User: What surface of the target does this antibody Fv cover? The target is a DUF2442 domain-containing protein from Mucilaginibacter.

Target: MESETPSFRFALEYAGESVNCEVVMKSACYDILFDDRWMASIEHTDDFTWIQASGVILPESIIDEIGLRVESEYK

Starting Fv: VH: QVQLVQSGSELKKPGASVKVSCKASGYTFTEYAINWVRQAPGQGLEWMGWINTRYGKPTYAQGFTGRFVFSLDTSVSTAYLQISSLKAEDTAVYYCARLDNYQDSYGSFAMVMLVWGQGTTVTVSS VL: DIQMTQSPSTLSASVGDRVTITCRASQSISSDLAWYQQKPGKAPKLLIYKASTLQSGVPSRFSGSGSGTEFTLTISSLQPDDFATYYCQQDKPSRFTFGQGTKLEIK

Here is the predicted structure of the unmutated complex.
Amino acid sequence: MESETPSFRFALEYAGESVNCEVVMKSACYDILFDDRWMASIEHTDDFTWIQASGVILPESIIDEIGLRVESEYK
Amino acid sequence: QVQLVQSGSELKKPGASVKVSCKASGYTFTEYAINWVRQAPGQGLEWMGWINTRYGKPTYAQGFTGRFVFSLDTSVSTAYLQISSLKAEDTAVYYCARLDNYQDSYGSFAMVMLVWGQGTTVTVSS
Amino acid sequence: DIQMTQSPSTLSASVGDRVTITCRASQSISSDLAWYQQKPGKAPKLLIYKASTLQSGVPSRFSGSGSGTEFTLTISSLQPDDFATYYCQQDKPSRFTFGQGTKLEIK
């Protein structure tokens, strides 16, 4: 648990279920947790795309949805 | 079905390089990361890291950030482990394993290694 | 990284015995723990995930329990086929860590 790290949560449809997606900002990536379970990390590229760096390979639509929420949350 | 088939055993001298292959079949290769796991003779399992097969981005465990390189050829659904500047202590069986995302009966997720390659023995001796 | 410590390192038991293998994590991993069985010359085989969920095809004499930092694998009635080395593995902090293994020898 990282008490000083910015984070936010939102509901997300994954694998036919609604999960609580938590996004935790790190120095070089964002950690993605579903229902408090770490799944993956994602990174923002210079050309406004989001890529997955590590973890379970998520569908691209899920990565894009999370990326848009990061952009909305942190401008 | 789902299968990982590794290249054959290697006998090498110190200072040489080796490239172990892990060919996947029975599933879409770019949908599951590939782990690499080492087991020295008479020793336990040691996770070396994994590679994201969609973007080709490796993550290395601590202690494997130098002479060990994970790579892919997605056109033939194959992951590779390259070890350079081989040392005697690199003598081990090297496994690849697919990263699976399981759901338990309560809807919680777990990352597991269900499907493993048969292992590749690399022996480094003078 | 989270260290996983198994005990005992070697366990000798007779067919029919109830045996328990323990795995301890250096910090809480909730229930994010798997157990693997490995026989000589073979790749590891997943037995249990999420501390207590039995993988499909694994005999019901195997069970797992625990959460936080202490976990157990239990074989309720040991069979000759259970001679193997058993590994716990955690997946909580986005990196895998194995225990050092427990070799189960059948008398």

Advisor: It covers several strands and a loop, including target Y14, R37 to M39, and I51 to E60. Numbering is sequential along each chain. All structures and outcomes here are computed, and none has been checked by experiment.

User: What happens in the first round, with heavy N52P and K57R?

Advisor: The pair ranks far worse than the start, which remains the baseline. In CDR-H2, N52 hydrogen-bonds to the backbone of target Q52, and K57 forms a salt bridge with target E43. Proline cannot donate that hydrogen bond and may distort the loop, but no reliable pose emerges to confirm this.

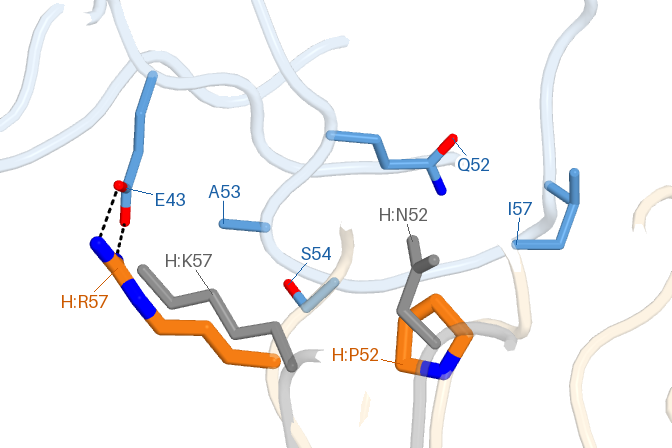
Heavy N52P and K57R near target E43, Q52 and I57, with old side chains gray, new ones orange and target residues blue. Here and below, any dashes link polar atoms that lie close in one sampled model; the description keeps to bonds found in a majority of the models.

User: And heavy E31G with R54H?

Advisor: They are predicted to be severely damaging. E31 only grazes target I57, while R54 reaches the backbone of target L58 and lies against E60. The variant cannot be placed confidently, so the cause stays open.

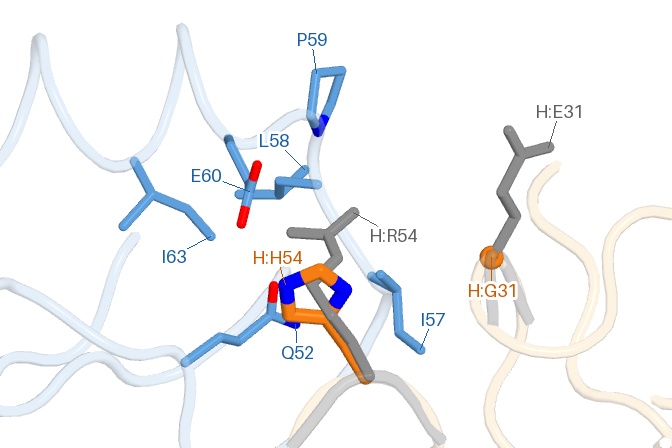
Heavy R54H and E31G beside target I57, L58 and E60.

User: How about heavy L99E with light K50H?

Advisor: Binding is much less likely, by the model, and the pose is uncertain. Light K50H removes a positive charge near target R37, but heavy L99E puts an acid where leucine covers target V56. Burying that charge is plausibly costly.

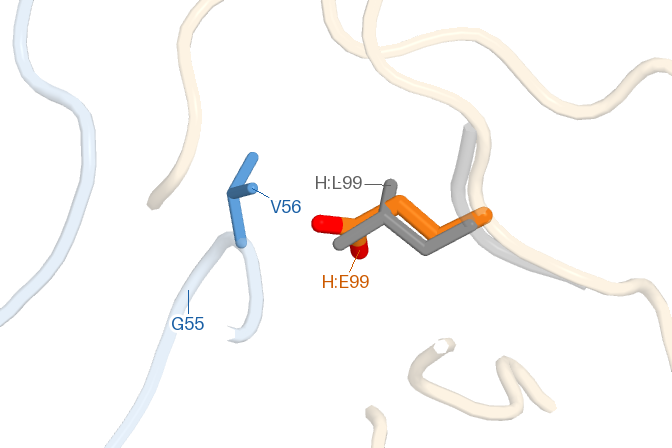
Heavy L99E beside target G55 and V56.

User: What do heavy N101Q and M111S do?

Advisor: They are expected to reduce affinity sharply, leaving no dependable pose. In CDR-H3, N101 hydrogen-bonds to target Y14, and M111 rests against target R37, W38 and V56. A small, polar serine probably leaves that space unfilled.

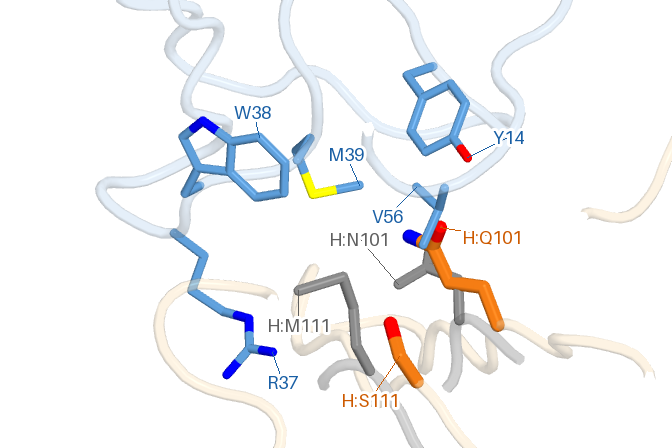
Heavy N101Q and M111S among target Y14, R37, W38 and V56.

User: Suppose we take heavy L99F and light K92V.

Advisor: This ranks far worse, with the pose unresolved, so the start is still the baseline. Light K92 hardly meets the target. Phenylalanine is hydrophobic like heavy L99, but may be too bulky beside target V56.

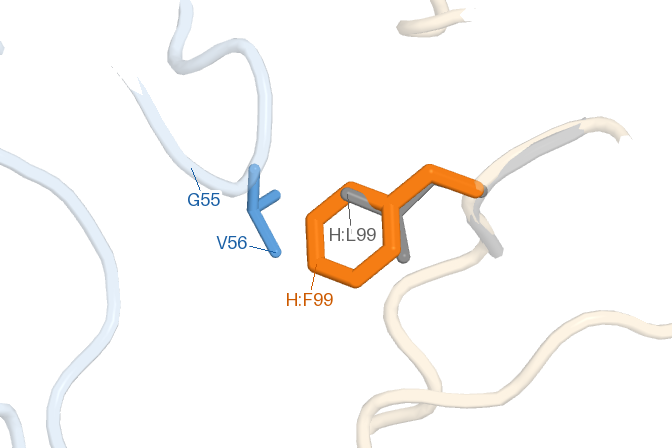
Heavy L99F next to target G55 and V56.

User: What about heavy E31D and light S94E?

Advisor: The pair ranks better and becomes the baseline. Heavy residue 31 still grazes target I57, and light E94 keeps serine's contact with target W38, despite bringing a like charge near target D31. Heavy W50 and T59 gain hydrogen bonds to target S54, so the benefit may be indirect.

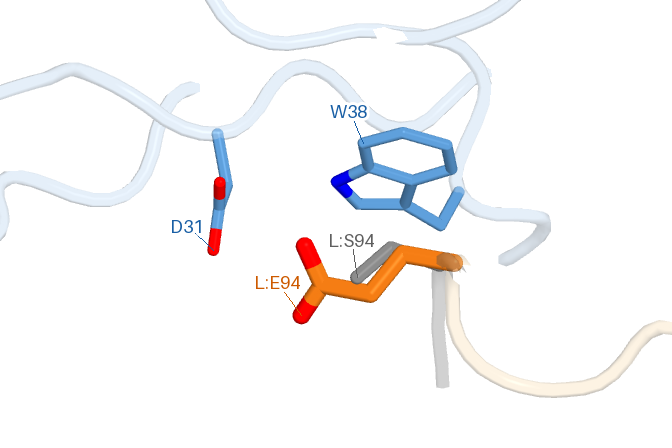
Light S94E near target D31 and W38.

User: How does a round with heavy S108R and light K92Y go?

Advisor: It is predicted to be advantageous, and both replacements join the baseline. Heavy residue 108 has no lasting target contact before or after, and light residue 92 loses its faint touch on target R37. The contacts do not explain the gain.

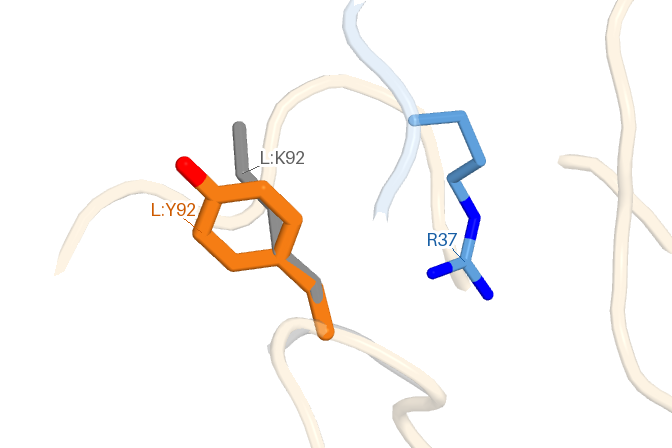
Light K92Y with target R37.

User: And light D91I with P93A?

Advisor: They rank worse. In CDR-L3, isoleucine keeps the backbone hydrogen bond to target R37 but loses aspartate's salt bridge, while alanine gives up a slight touch on target W38. Both hydrogen bonds to target S54 also vanish. These polar losses seem to outweigh some new packing by heavy W50 and M111.

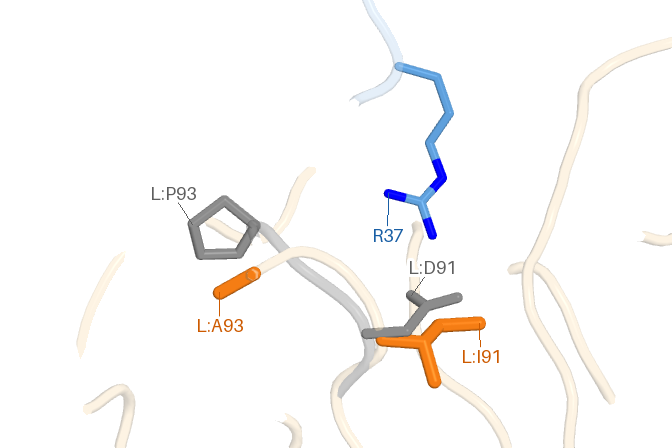
Light D91I and P93A with target R37.

User: What comes of heavy W50H and light D32E?

Advisor: Affinity is expected to fall. Light E32 preserves the salt bridge to target R37. Histidine hydrogen-bonds to the backbone of target G55, but lacks tryptophan's packing on W38 and G55 and its bond to S54. Heavy T59 and light D91 lose hydrogen bonds too, suggesting that the large ring supports its surroundings.

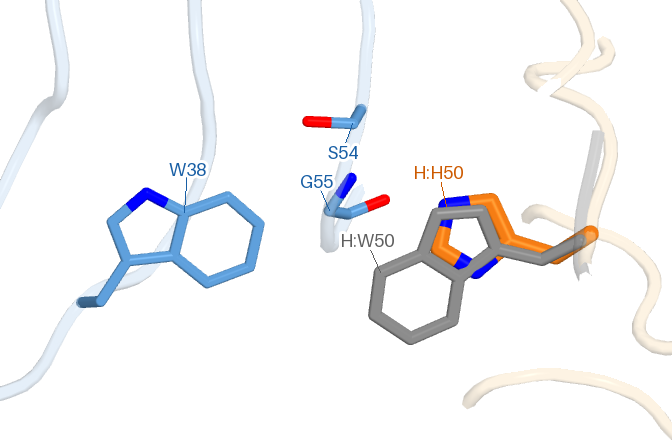
Heavy W50H beside target W38, S54 and G55.

User: What if heavy R54D accompanies Y55I?

Advisor: The design is less likely to bind, by the model. Aspartate keeps contact with target I57 but loses L58 and E60, whose negative charge may repel it. Isoleucine retains only target I51, where tyrosine also covers Q52. Either change could be responsible.

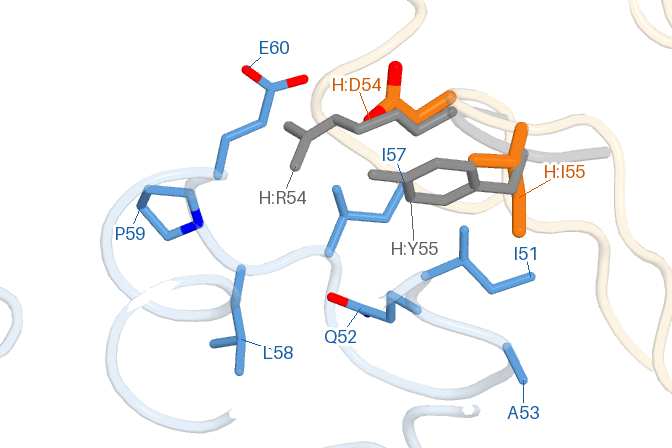
Heavy Y55I and R54D near target I51, Q52, I57, L58 and E60.

User: Consider heavy W50T with light E94Y.

Advisor: That ranks worse. Light Y94 lies against target W38 and S54, without glutamate's charge near target D31. However, heavy T50 makes no stable target contact, and heavy T59 loses its bond to S54. As with histidine, a smaller side chain seems unable to stand in for tryptophan.

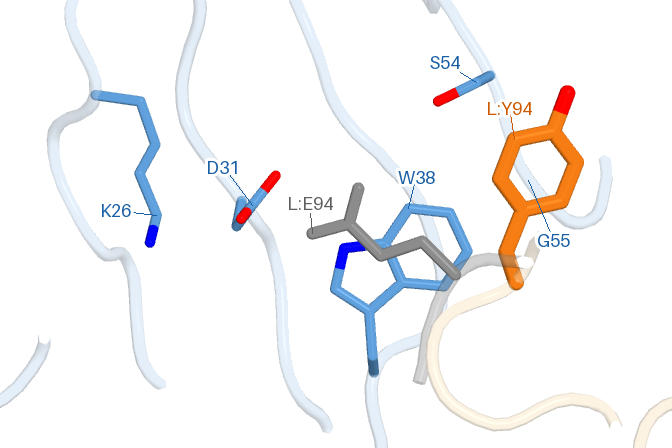
Light E94Y near target D31, W38 and S54.

User: How do heavy N52R and Y55F fare?

Advisor: They rank far worse, and the antibody adopts a different pose. Arginine trades asparagine's contacts with target Q52 and I57 for A28, E43 and H44, while phenylalanine moves from target I51 and Q52 to A53 and S54. The long arginine may not fit the original arrangement.

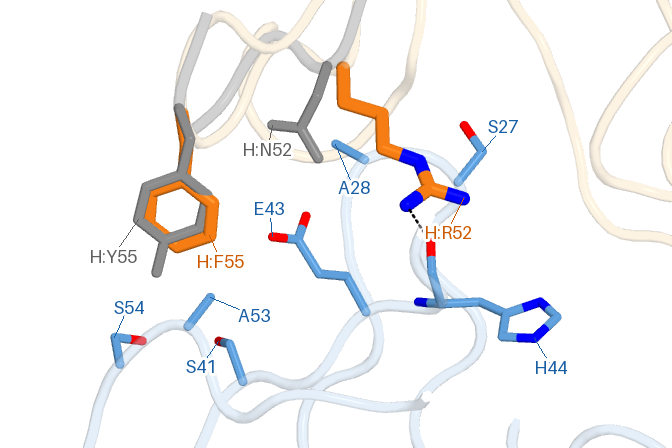
Heavy Y55F and N52R near target A28, E43, H44, A53 and S54.

User: And heavy D31I with M111L?

Advisor: These are predicted to be very damaging. The direct contacts look unchanged: residue 31 brushes target I57, and residue 111 meets target W38 and V56. Yet heavy W50 and T59 both lose their bonds to target S54. Branched leucine may fit less easily than flexible methionine, though neither replacement is isolated.

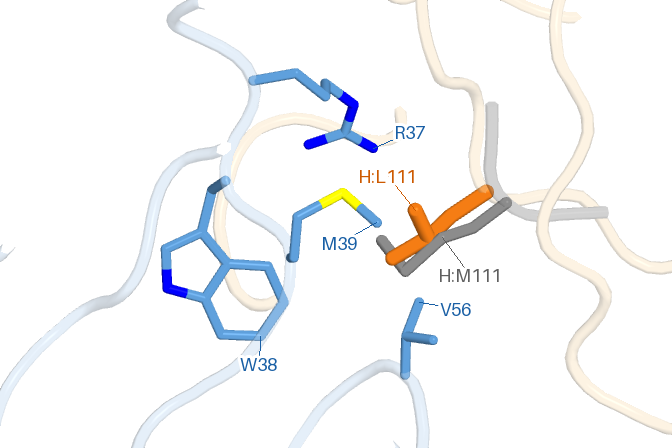
Heavy M111L among target R37, W38, M39 and V56.

User: What about heavy N101L and light P93T?

Advisor: They are expected to enhance affinity and are carried into the baseline. Leucine exchanges a hydrogen bond to target Y14 for packing against Y14 and M39, while keeping V56. That hydrophobic patch plausibly suits it. Light T93, like proline, only skims target W38, and light E94 gains a hydrogen bond to target S54.

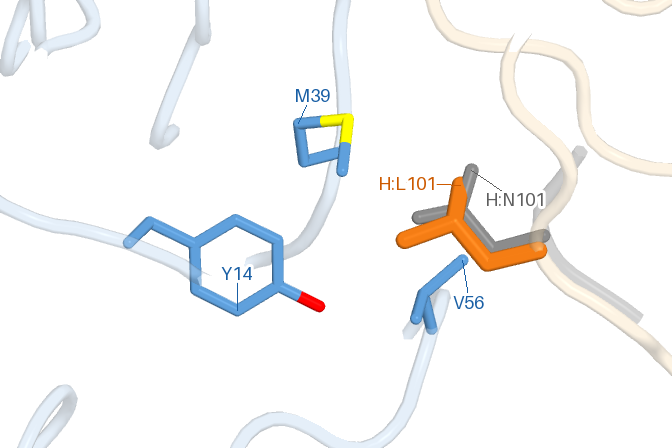
Heavy N101L among target Y14, M39 and V56.

User: What follows from heavy Q103L and M111F?

Advisor: By the model, binding becomes far less likely, and no convincing pose is found. Q103 merely grazes target E17, whereas M111 nestles among target R37, W38 and V56, where a rigid ring may not fit.

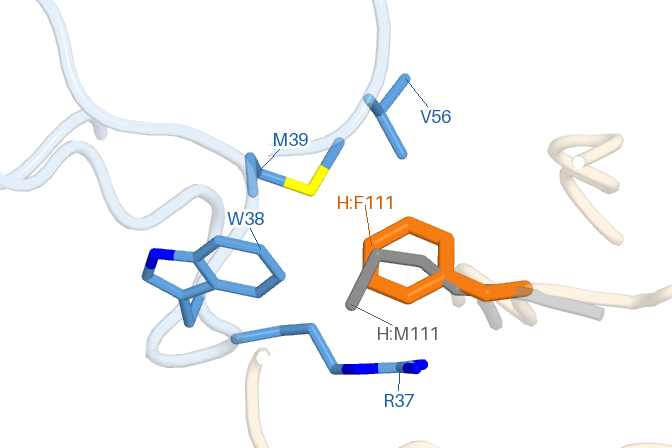
Heavy M111F beside target R37, W38 and V56.

User: And heavy R54V with L99M?

Advisor: The pair ranks worse. Valine keeps target I57 but loses the hydrogen bond to L58 and the salt bridge arginine now makes with E60. Methionine holds target V56 more loosely than leucine does. Either loss might matter.

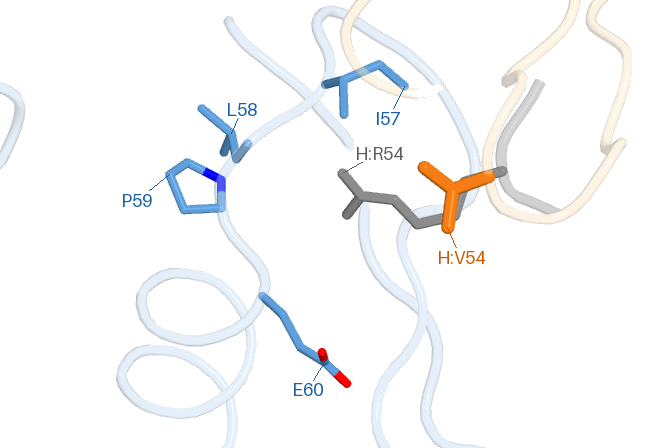
Heavy R54V near target I57, L58 and E60.

User: How about heavy R54S with light Y92L?

Advisor: They are predicted to be tolerated, ranking about level, and the baseline stays. Light L92 skims target R37 and W38 as tyrosine does. Serine loses the same bonds as valine, so those bonds appear dispensable, which casts more suspicion on heavy L99M in the previous round.

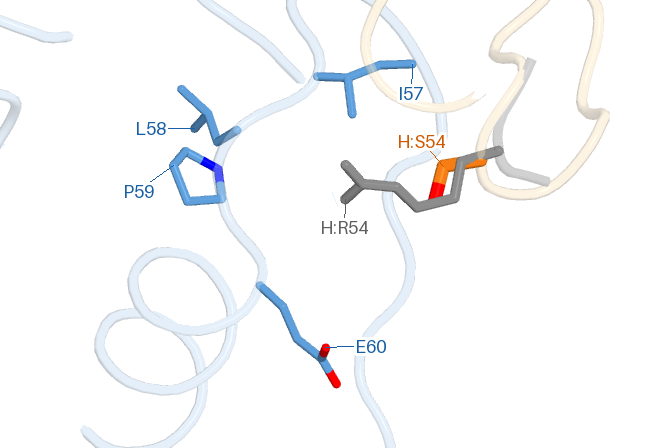
Heavy R54S beside target I57, L58 and E60.

User: What do heavy D31E and Q103K give?

Advisor: The ranking is essentially unchanged, so neither is kept. Residue 31 still just touches target I57. Lysine turns a glancing contact with target E17 into a salt bridge, perhaps too exposed to water to add much.

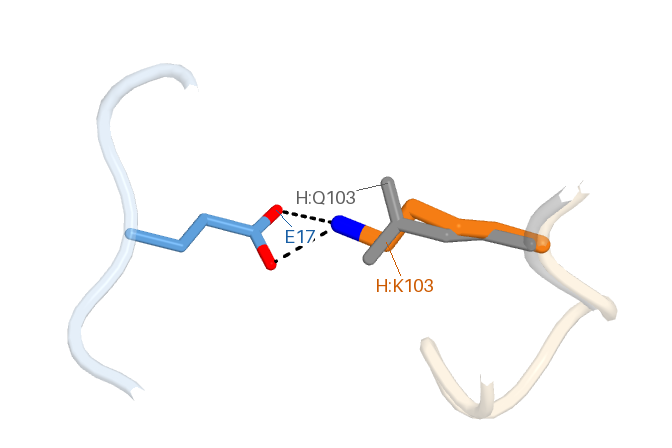
Heavy Q103K with target E17.

User: Which design is best overall?

Advisor: The one carrying heavy E31D, N101L and S108R with light K92Y, P93T and S94E. It ranks far better than the start, with a confidently predicted interface.

Its sequence: VH: QVQLVQSGSELKKPGASVKVSCKASGYTFTDYAINWVRQAPGQGLEWMGWINTRYGKPTYAQGFTGRFVFSLDTSVSTAYLQISSLKAEDTAVYYCARLDLYQDSYGRFAMVMLVWGQGTTVTVSS VL: DIQMTQSPSTLSASVGDRVTITCRASQSISSDLAWYQQKPGKAPKLLIYKASTLQSGVPSRFSGSGSGTEFTLTISSLQPDDFATYYCQQDYTERFTFGQGTKLEIK

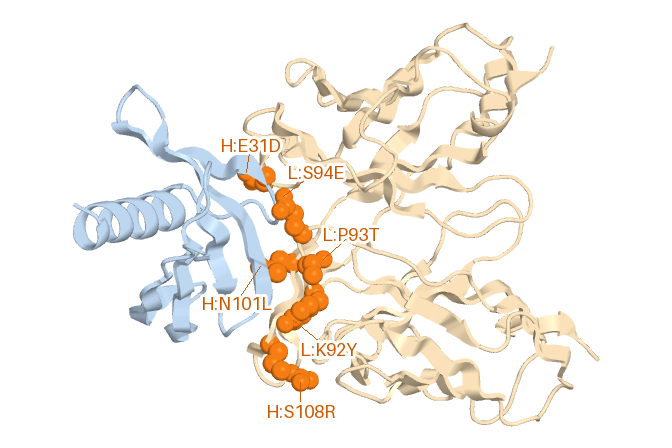
The final complex, with the target pale blue, the binder pale orange and side chains that differ from the start as orange spheres.

User: So what does this target want from a binder?

Advisor: With the caution that replacements come in pairs, the predictions favor closely fitting hydrophobic side chains over target Y14, W38, M39 and V56: leucines at heavy 99 and 101 and methionine at heavy 111. Heavy F109, never varied, adds broad contact. They also favor tryptophan at heavy 50, hydrogen bonds to target S54, acids at light 32 and 91 for target R37, and keeping heavy N52 and Y55.

Salt bridges to target E17 and E60 appear optional. The changes to avoid are charge or extra bulk at heavy 99, reshaping heavy 52 or 111, shrinking heavy 50, and removing the charge at light 91.